# Reshaping a minibinder against a SnoaL-like protein

The target is a SnoaL-like domain-containing protein from Rhodobacterales: MYDSEFRELLDDISYCFITGDIQSWRNRIIAPFSLVTKHGAEILETEDALRENFGLYRQACTIMGLDEVYREPVSLEACPDGTWLGTYTTHLLAKGKRATAPYTATGLLHLREGRFLMSAILNARGHHEWTGSNIDHETS

The starting binder is a 68-residue miniprotein: QSASFSKQFRDFFRKVASMSADERAKFQAEFLEILQGEDEEKFKKIAKKYGLSNINFDDFLDELDALI

The target site spans helices bearing F17, W25, Y57 and I63, strands bearing F33, R71 and Y103, and loops around K38 and A99. All structures and binding outcomes here are predictions, and none has been tested experimentally.

Each mutant is built from the best design so far, the incumbent, and compared with it. Substitutions always refer to the binder. The first incumbent is the starting design, which has no reliably modelled position on the target.

## 1. S18N+I68P

What happens with an amide in the first helix and a proline at the chain's end? The pair is computed to be neutral. Neither design docks reliably, so there are no contacts to compare, and the starting design stays.

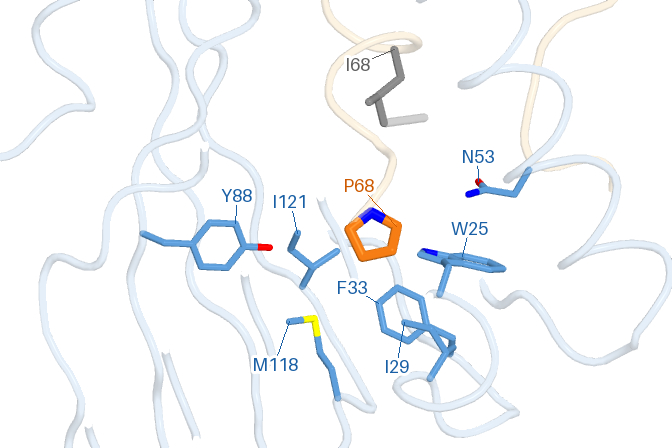
I68P near target W25, F33 and N53, with the old binder overlaid on the new pose, the old side chain gray, the new orange and target residues blue. Each close-up shows one of several predicted models, with close polar atoms joined by dashes; the text counts only contacts that most of the models share.

## 2. F12L+Q28M

How about a smaller hydrophobe in the first helix and a greasier residue in the second? This mutant is computed to be unfavorable. Its placement remains uncertain, so contacts cannot tell us why.

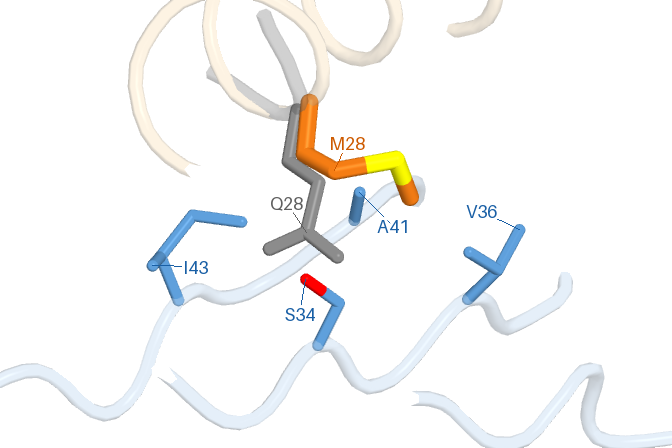
Q28M near target S34, V36 and I43, with the two binders overlaid.

## 3. D65V+I68K

Suppose the fourth helix loses an acid and the tail gains a base? The computed effect is neutral, and the incumbent stays. Contacts do emerge: binder V65 meets target Y103, while binder K68 hydrogen-bonds through its backbone to target N53. However, K68 also lies against target R71, where repulsion between positive charges may offset any gain.

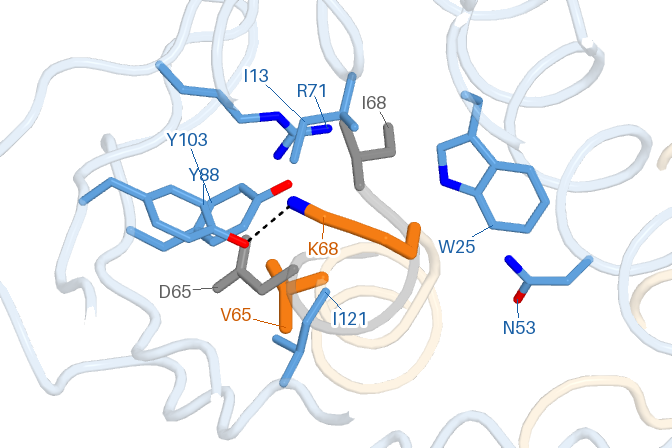
I68K and D65V among target N53, R71 and Y103.

## 4. F12R+L35V

What if a first-helix phenylalanine becomes charged and a second-helix leucine shrinks? Together they are computed to be unfavorable. Both remove hydrophobic bulk that might support the fold, but there is no dependable docked structure to confirm this.

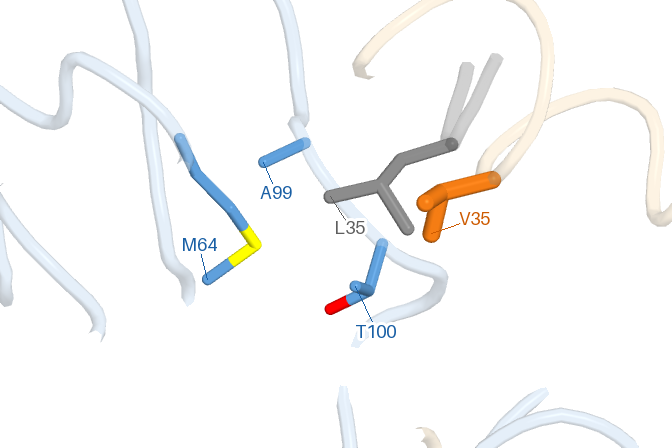
L35V near target M64, A99 and T100.

## 5. F13L+D62M

What comes of leucine in the first helix and methionine in the fourth? The prediction is essentially unchanged, and the mutant is dropped. With docking still unresolved, this says little about either position.

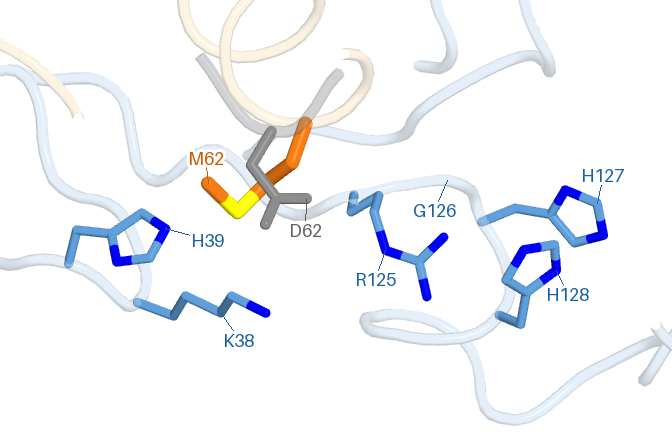
D62M near target K38, H39 and R125.

## 6. F9Y+Q36E

Does it matter if the first helix gains a hydroxyl and the second a negative charge? The combination is computed to be unfavorable. No trustworthy interface forms, so the cause stays open.

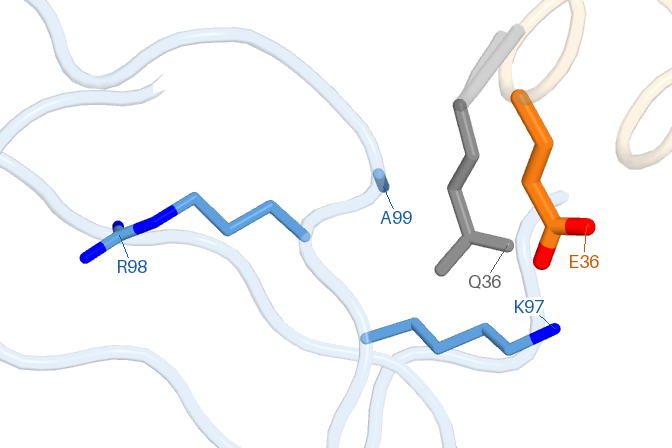
Q36E beside target K97, R98 and A99.

## 7. L35F+D62E

What about enlarging a hydrophobe in the second helix and lengthening an acid in the fourth? Conservative as they look, these substitutions are computed to be unfavorable. The binder again finds no definite position that might explain it.

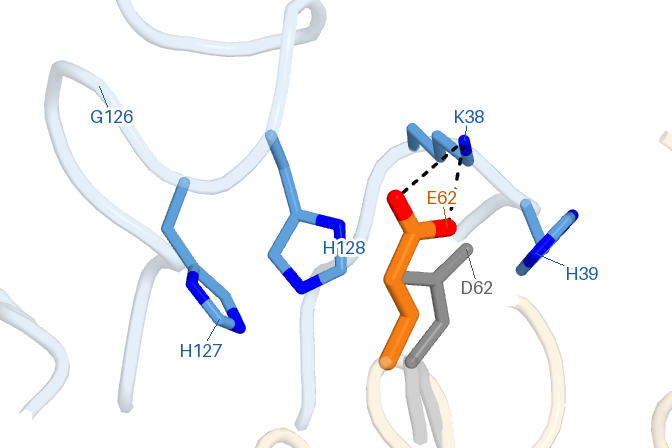
D62E near target K38, H39 and H127.

## 8. F31L+I68L

How do leucines in the second helix and at the terminus fare? They are computed to be neutral. Both positions stay hydrophobic, docking stays uncertain, and the starting design remains the incumbent.

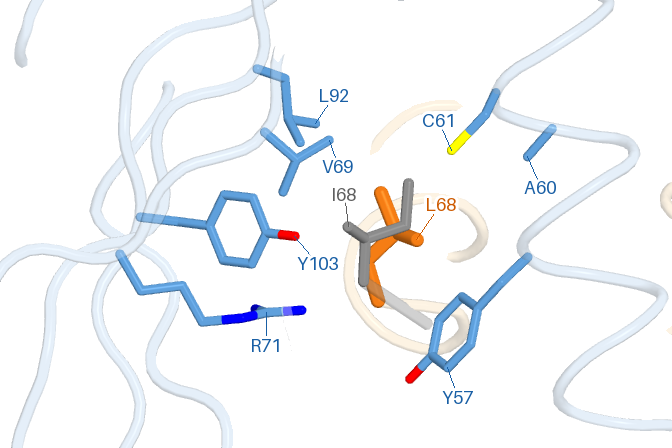
I68L near target Y57, R71 and L92.

## 9. D65Q+I68P

What if the terminal proline comes with glutamine in the fourth helix? This pair is computed to be favorable and becomes the incumbent. The previously unplaced binder now rests Q65 against target Y103. Its P68 nestles among target W25, F33, L35 and N53, with a backbone hydrogen bond to R71.

A compact, nonpolar ring plausibly suits that largely hydrophobic pocket. Yet I68P brings no gain alongside S18N, so we cannot credit proline alone.

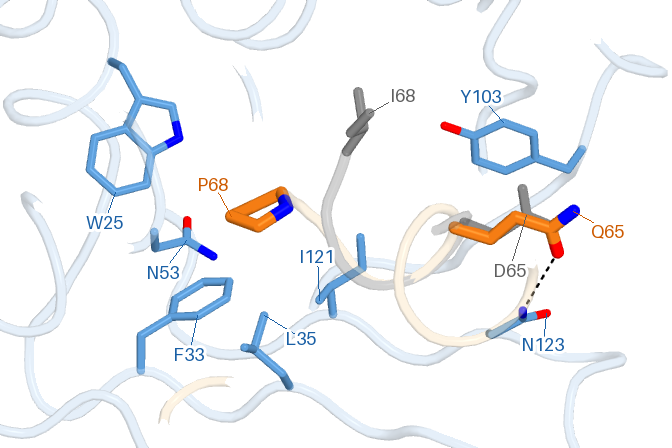
I68P and D65Q among target W25, F33, L35 and Y103, with the two binders overlaid.

## 10. F5Y+L32V

What follows from tyrosine in the first helix and valine in the second? The result is computed to be unfavorable. Binder residue 5 moves from target N53 and L56 to H39, and residue 32 from target A99 to M64. Binder D62 gains a salt bridge to target K38, but binder Q36 loses its hydrogen bond to the target's R98 backbone. A looser hold on that loop may be the cost.

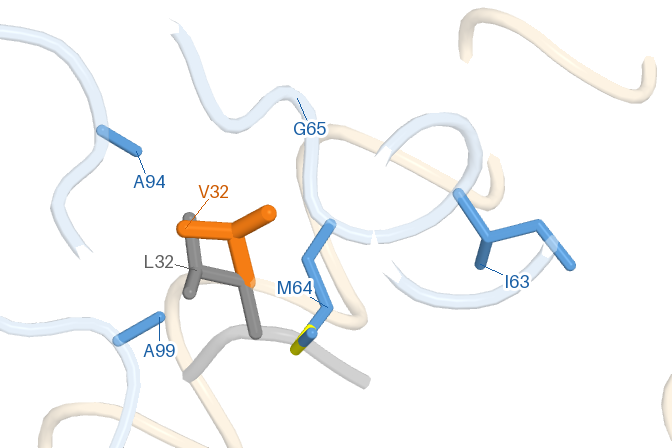
L32V near target M64 and A99.

## 11. F27W+D59P

Consider a larger aromatic in the second helix and proline in the fourth: what happens? The mutant is computed to be strongly unfavorable, and reliable docking disappears. In the incumbent, F27 touches target I63, while D59 forms a salt bridge with target K38 and a hydrogen bond with H39. Proline cannot supply those side-chain bonds and tends to break helices, though the bulkier tryptophan could also contribute.

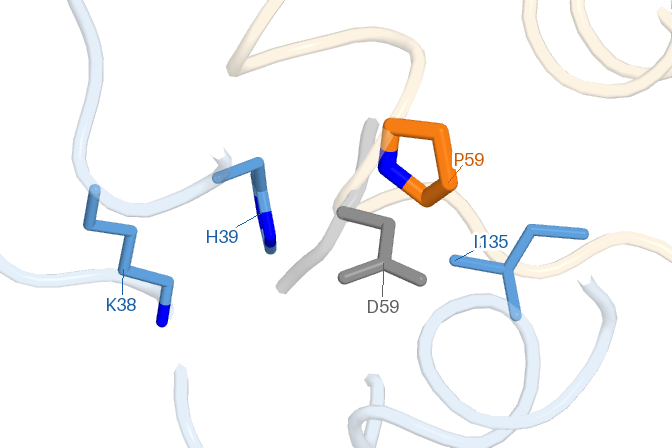
D59P beside target K38 and H39.

## 12. F13N

Can asparagine stand in for this first-helix phenylalanine? On its own, the substitution is computed to be highly unfavorable. Binder F13 lies across target L56, Q59, A60 and I63, whereas the mutant has no settled placement. A small polar amide probably cannot cover this mostly nonpolar helix face.

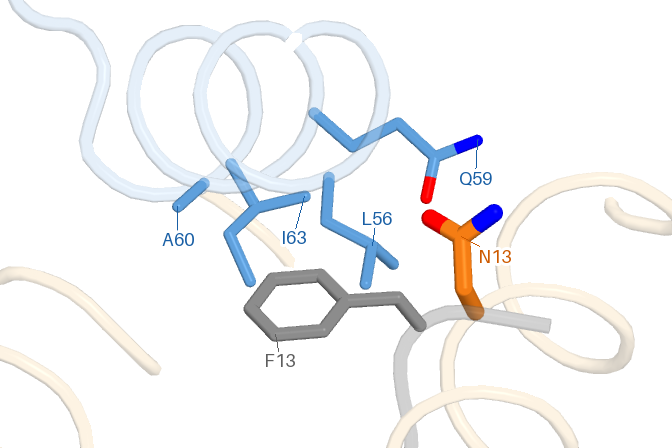
F13N overlaid beside target L56, Q59, A60 and I63.

## 13. L61T+D62G

What if two neighbors in the fourth helix both shrink? This is computed to be unfavorable. Binder L61 only grazes target T100, but D62 lies against target T37 and K38 and hydrogen-bonds to the K38 backbone. Neither replacement keeps a persistent contact.

Binder L64 picks up target L92, but two salt bridges go: binder R10 to target E52, and binder D59 to target K38. Glycine's flexibility may also loosen the helix.

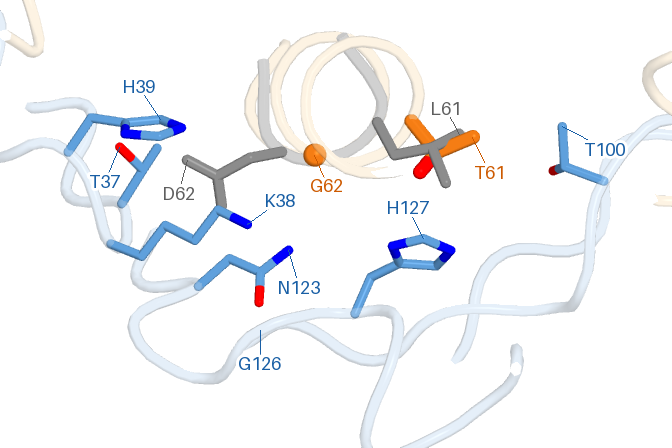
D62G and L61T near target T37, K38 and T100.

## 14. L32R+E38V

What about adding a positive charge to the second helix and removing a negative one from the following loop? The computed outcome is strongly unfavorable, with no credible docking left. The incumbent's L32 sits against target A99, while its E38 merely brushes target A101. Arginine beside a nonpolar patch is the likelier problem, although the substitutions are not separated.

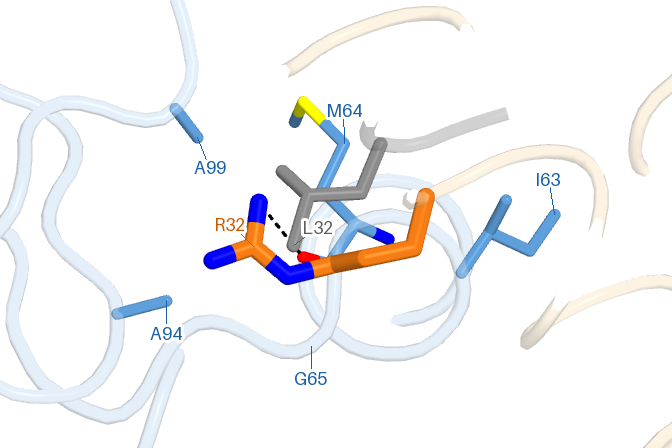
L32R near target M64, A94 and A99.

## 15. A3Y+F31R

How does tyrosine early in the first helix combine with arginine in the second? The pair is computed to be very unfavorable, and the binder loses its defined position. Its A3 hardly reaches target E42, but F31 covers target I63 and M64. Burying a charge there would probably be costly, and tyrosine might add crowding.

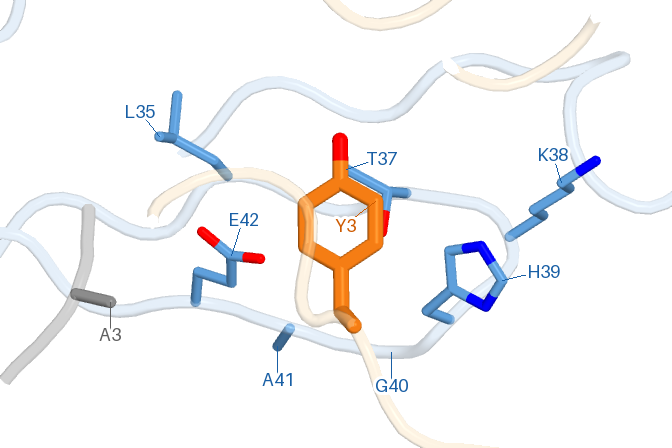
A3Y overlaid near target H39, A41 and E42.

## 16. F5I+Q28K

What do isoleucine in the first helix and lysine in the second bring? They are computed to be favorable, and both enter the incumbent. Binder residue 5 trades target N53 and L56 for H39. Binder K28, like the glutamine before it, touches target I63 and hydrogen-bonds to the T62 backbone.

Elsewhere, binder R14 gains a salt bridge to target E52, binder Q65 reaches target N123, and binder L67 forms a backbone hydrogen bond to target R71. These adjustments may matter more than the move to H39, which also occurs in the unfavorable F5Y+L32V mutant.

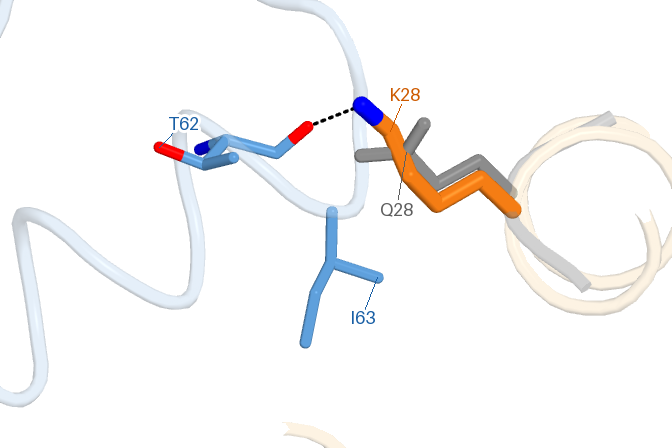
Q28K beside target T62 and I63.

## 17. L67M

Does swapping leucine for methionine in the tail change much? This single substitution is computed to be strongly favorable and is carried forward. Binder M67 keeps leucine's contact with target Y57 and its backbone hydrogen bond to R71, and adds target F17 and C61. The longer, unbranched side chain probably reaches deeper into the pocket.

Binder F9 and E63 also gain contacts with target Y57, and binder F13 exchanges packing against target Q59 for a backbone hydrogen bond. The new R14 and Q65 contacts of the previous mutant are lost.

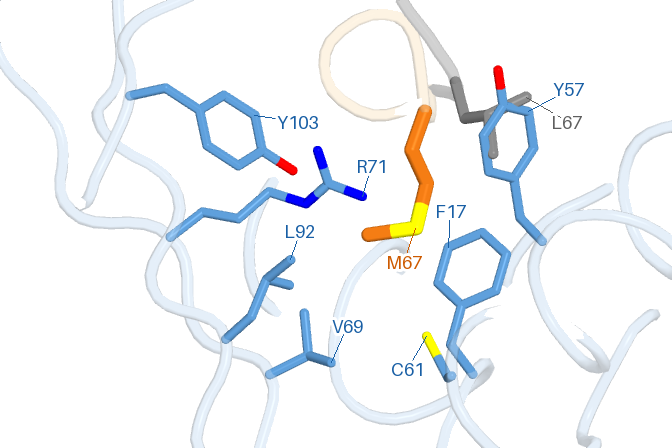
L67M among target F17, Y57, C61 and R71.

## 18. F31M+P68W

What about methionine in the second helix with tryptophan at the terminus? The mutant is computed to be severely unfavorable and no longer docks convincingly. In the incumbent, F31 touches target I63, and P68 fits among target W25, F33, L35 and Y57, with backbone hydrogen bonds to W25 and R71. Tryptophan may be too large for that space, though losing the ring at 31 could also matter.

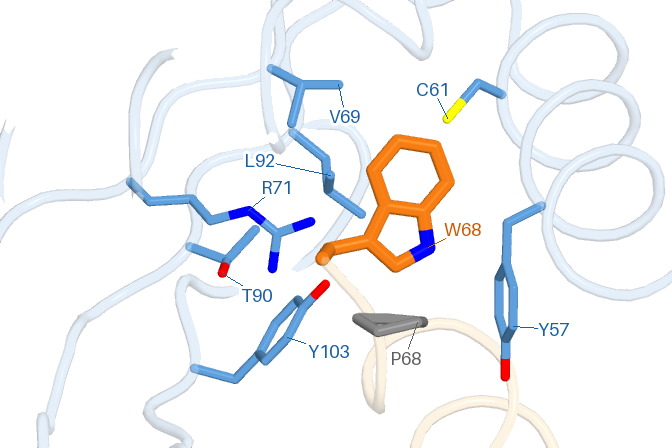
P68W overlaid near target Y57, R71 and L92.

## The resulting design

The best design carries F5I+Q28K+D65Q+L67M+I68P. It has a confidently predicted interface and is computed to be far more favorable than the start.

Its sequence is: QSASISKQFRDFFRKVASMSADERAKFKAEFLEILQGEDEEKFKKIAKKYGLSNINFDDFLDELQAMP

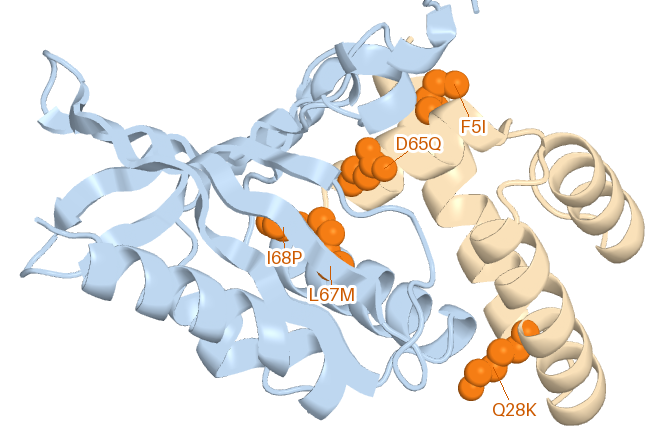
The final complex, with the target pale blue, the binder pale orange and the substituted side chains as orange spheres.

## What this target wants

The predictions favor a nonpolar binder tail in the target's pocket: flexible M67 against F17, Y57 and C61, and compact P68 against W25, F33 and L35, both with backbone hydrogen bonds to R71. Just before the tail, uncharged Q65 meets target Y103.

They also favor hydrophobic cover for the target's L56–M64 stretch, supplied by binder F9, F13, V16, F27, F31, L35 and L64, with binder L32 against target A99. The evidence is clearest for F13 and M67, the positions tested alone.

Polar partners complete the modelled interface. Binder D58, D59 and D62 engage target K38, H39 and R125, binder R10 pairs with target E42, and binder Q36 bonds to the target's R98 backbone.

The predictions argue against a small polar residue at binder position 13. More tentatively, since these come in pairs, they disfavor arginine at 31 or 32, proline at 59, glycine at 62 and tryptophan at 68.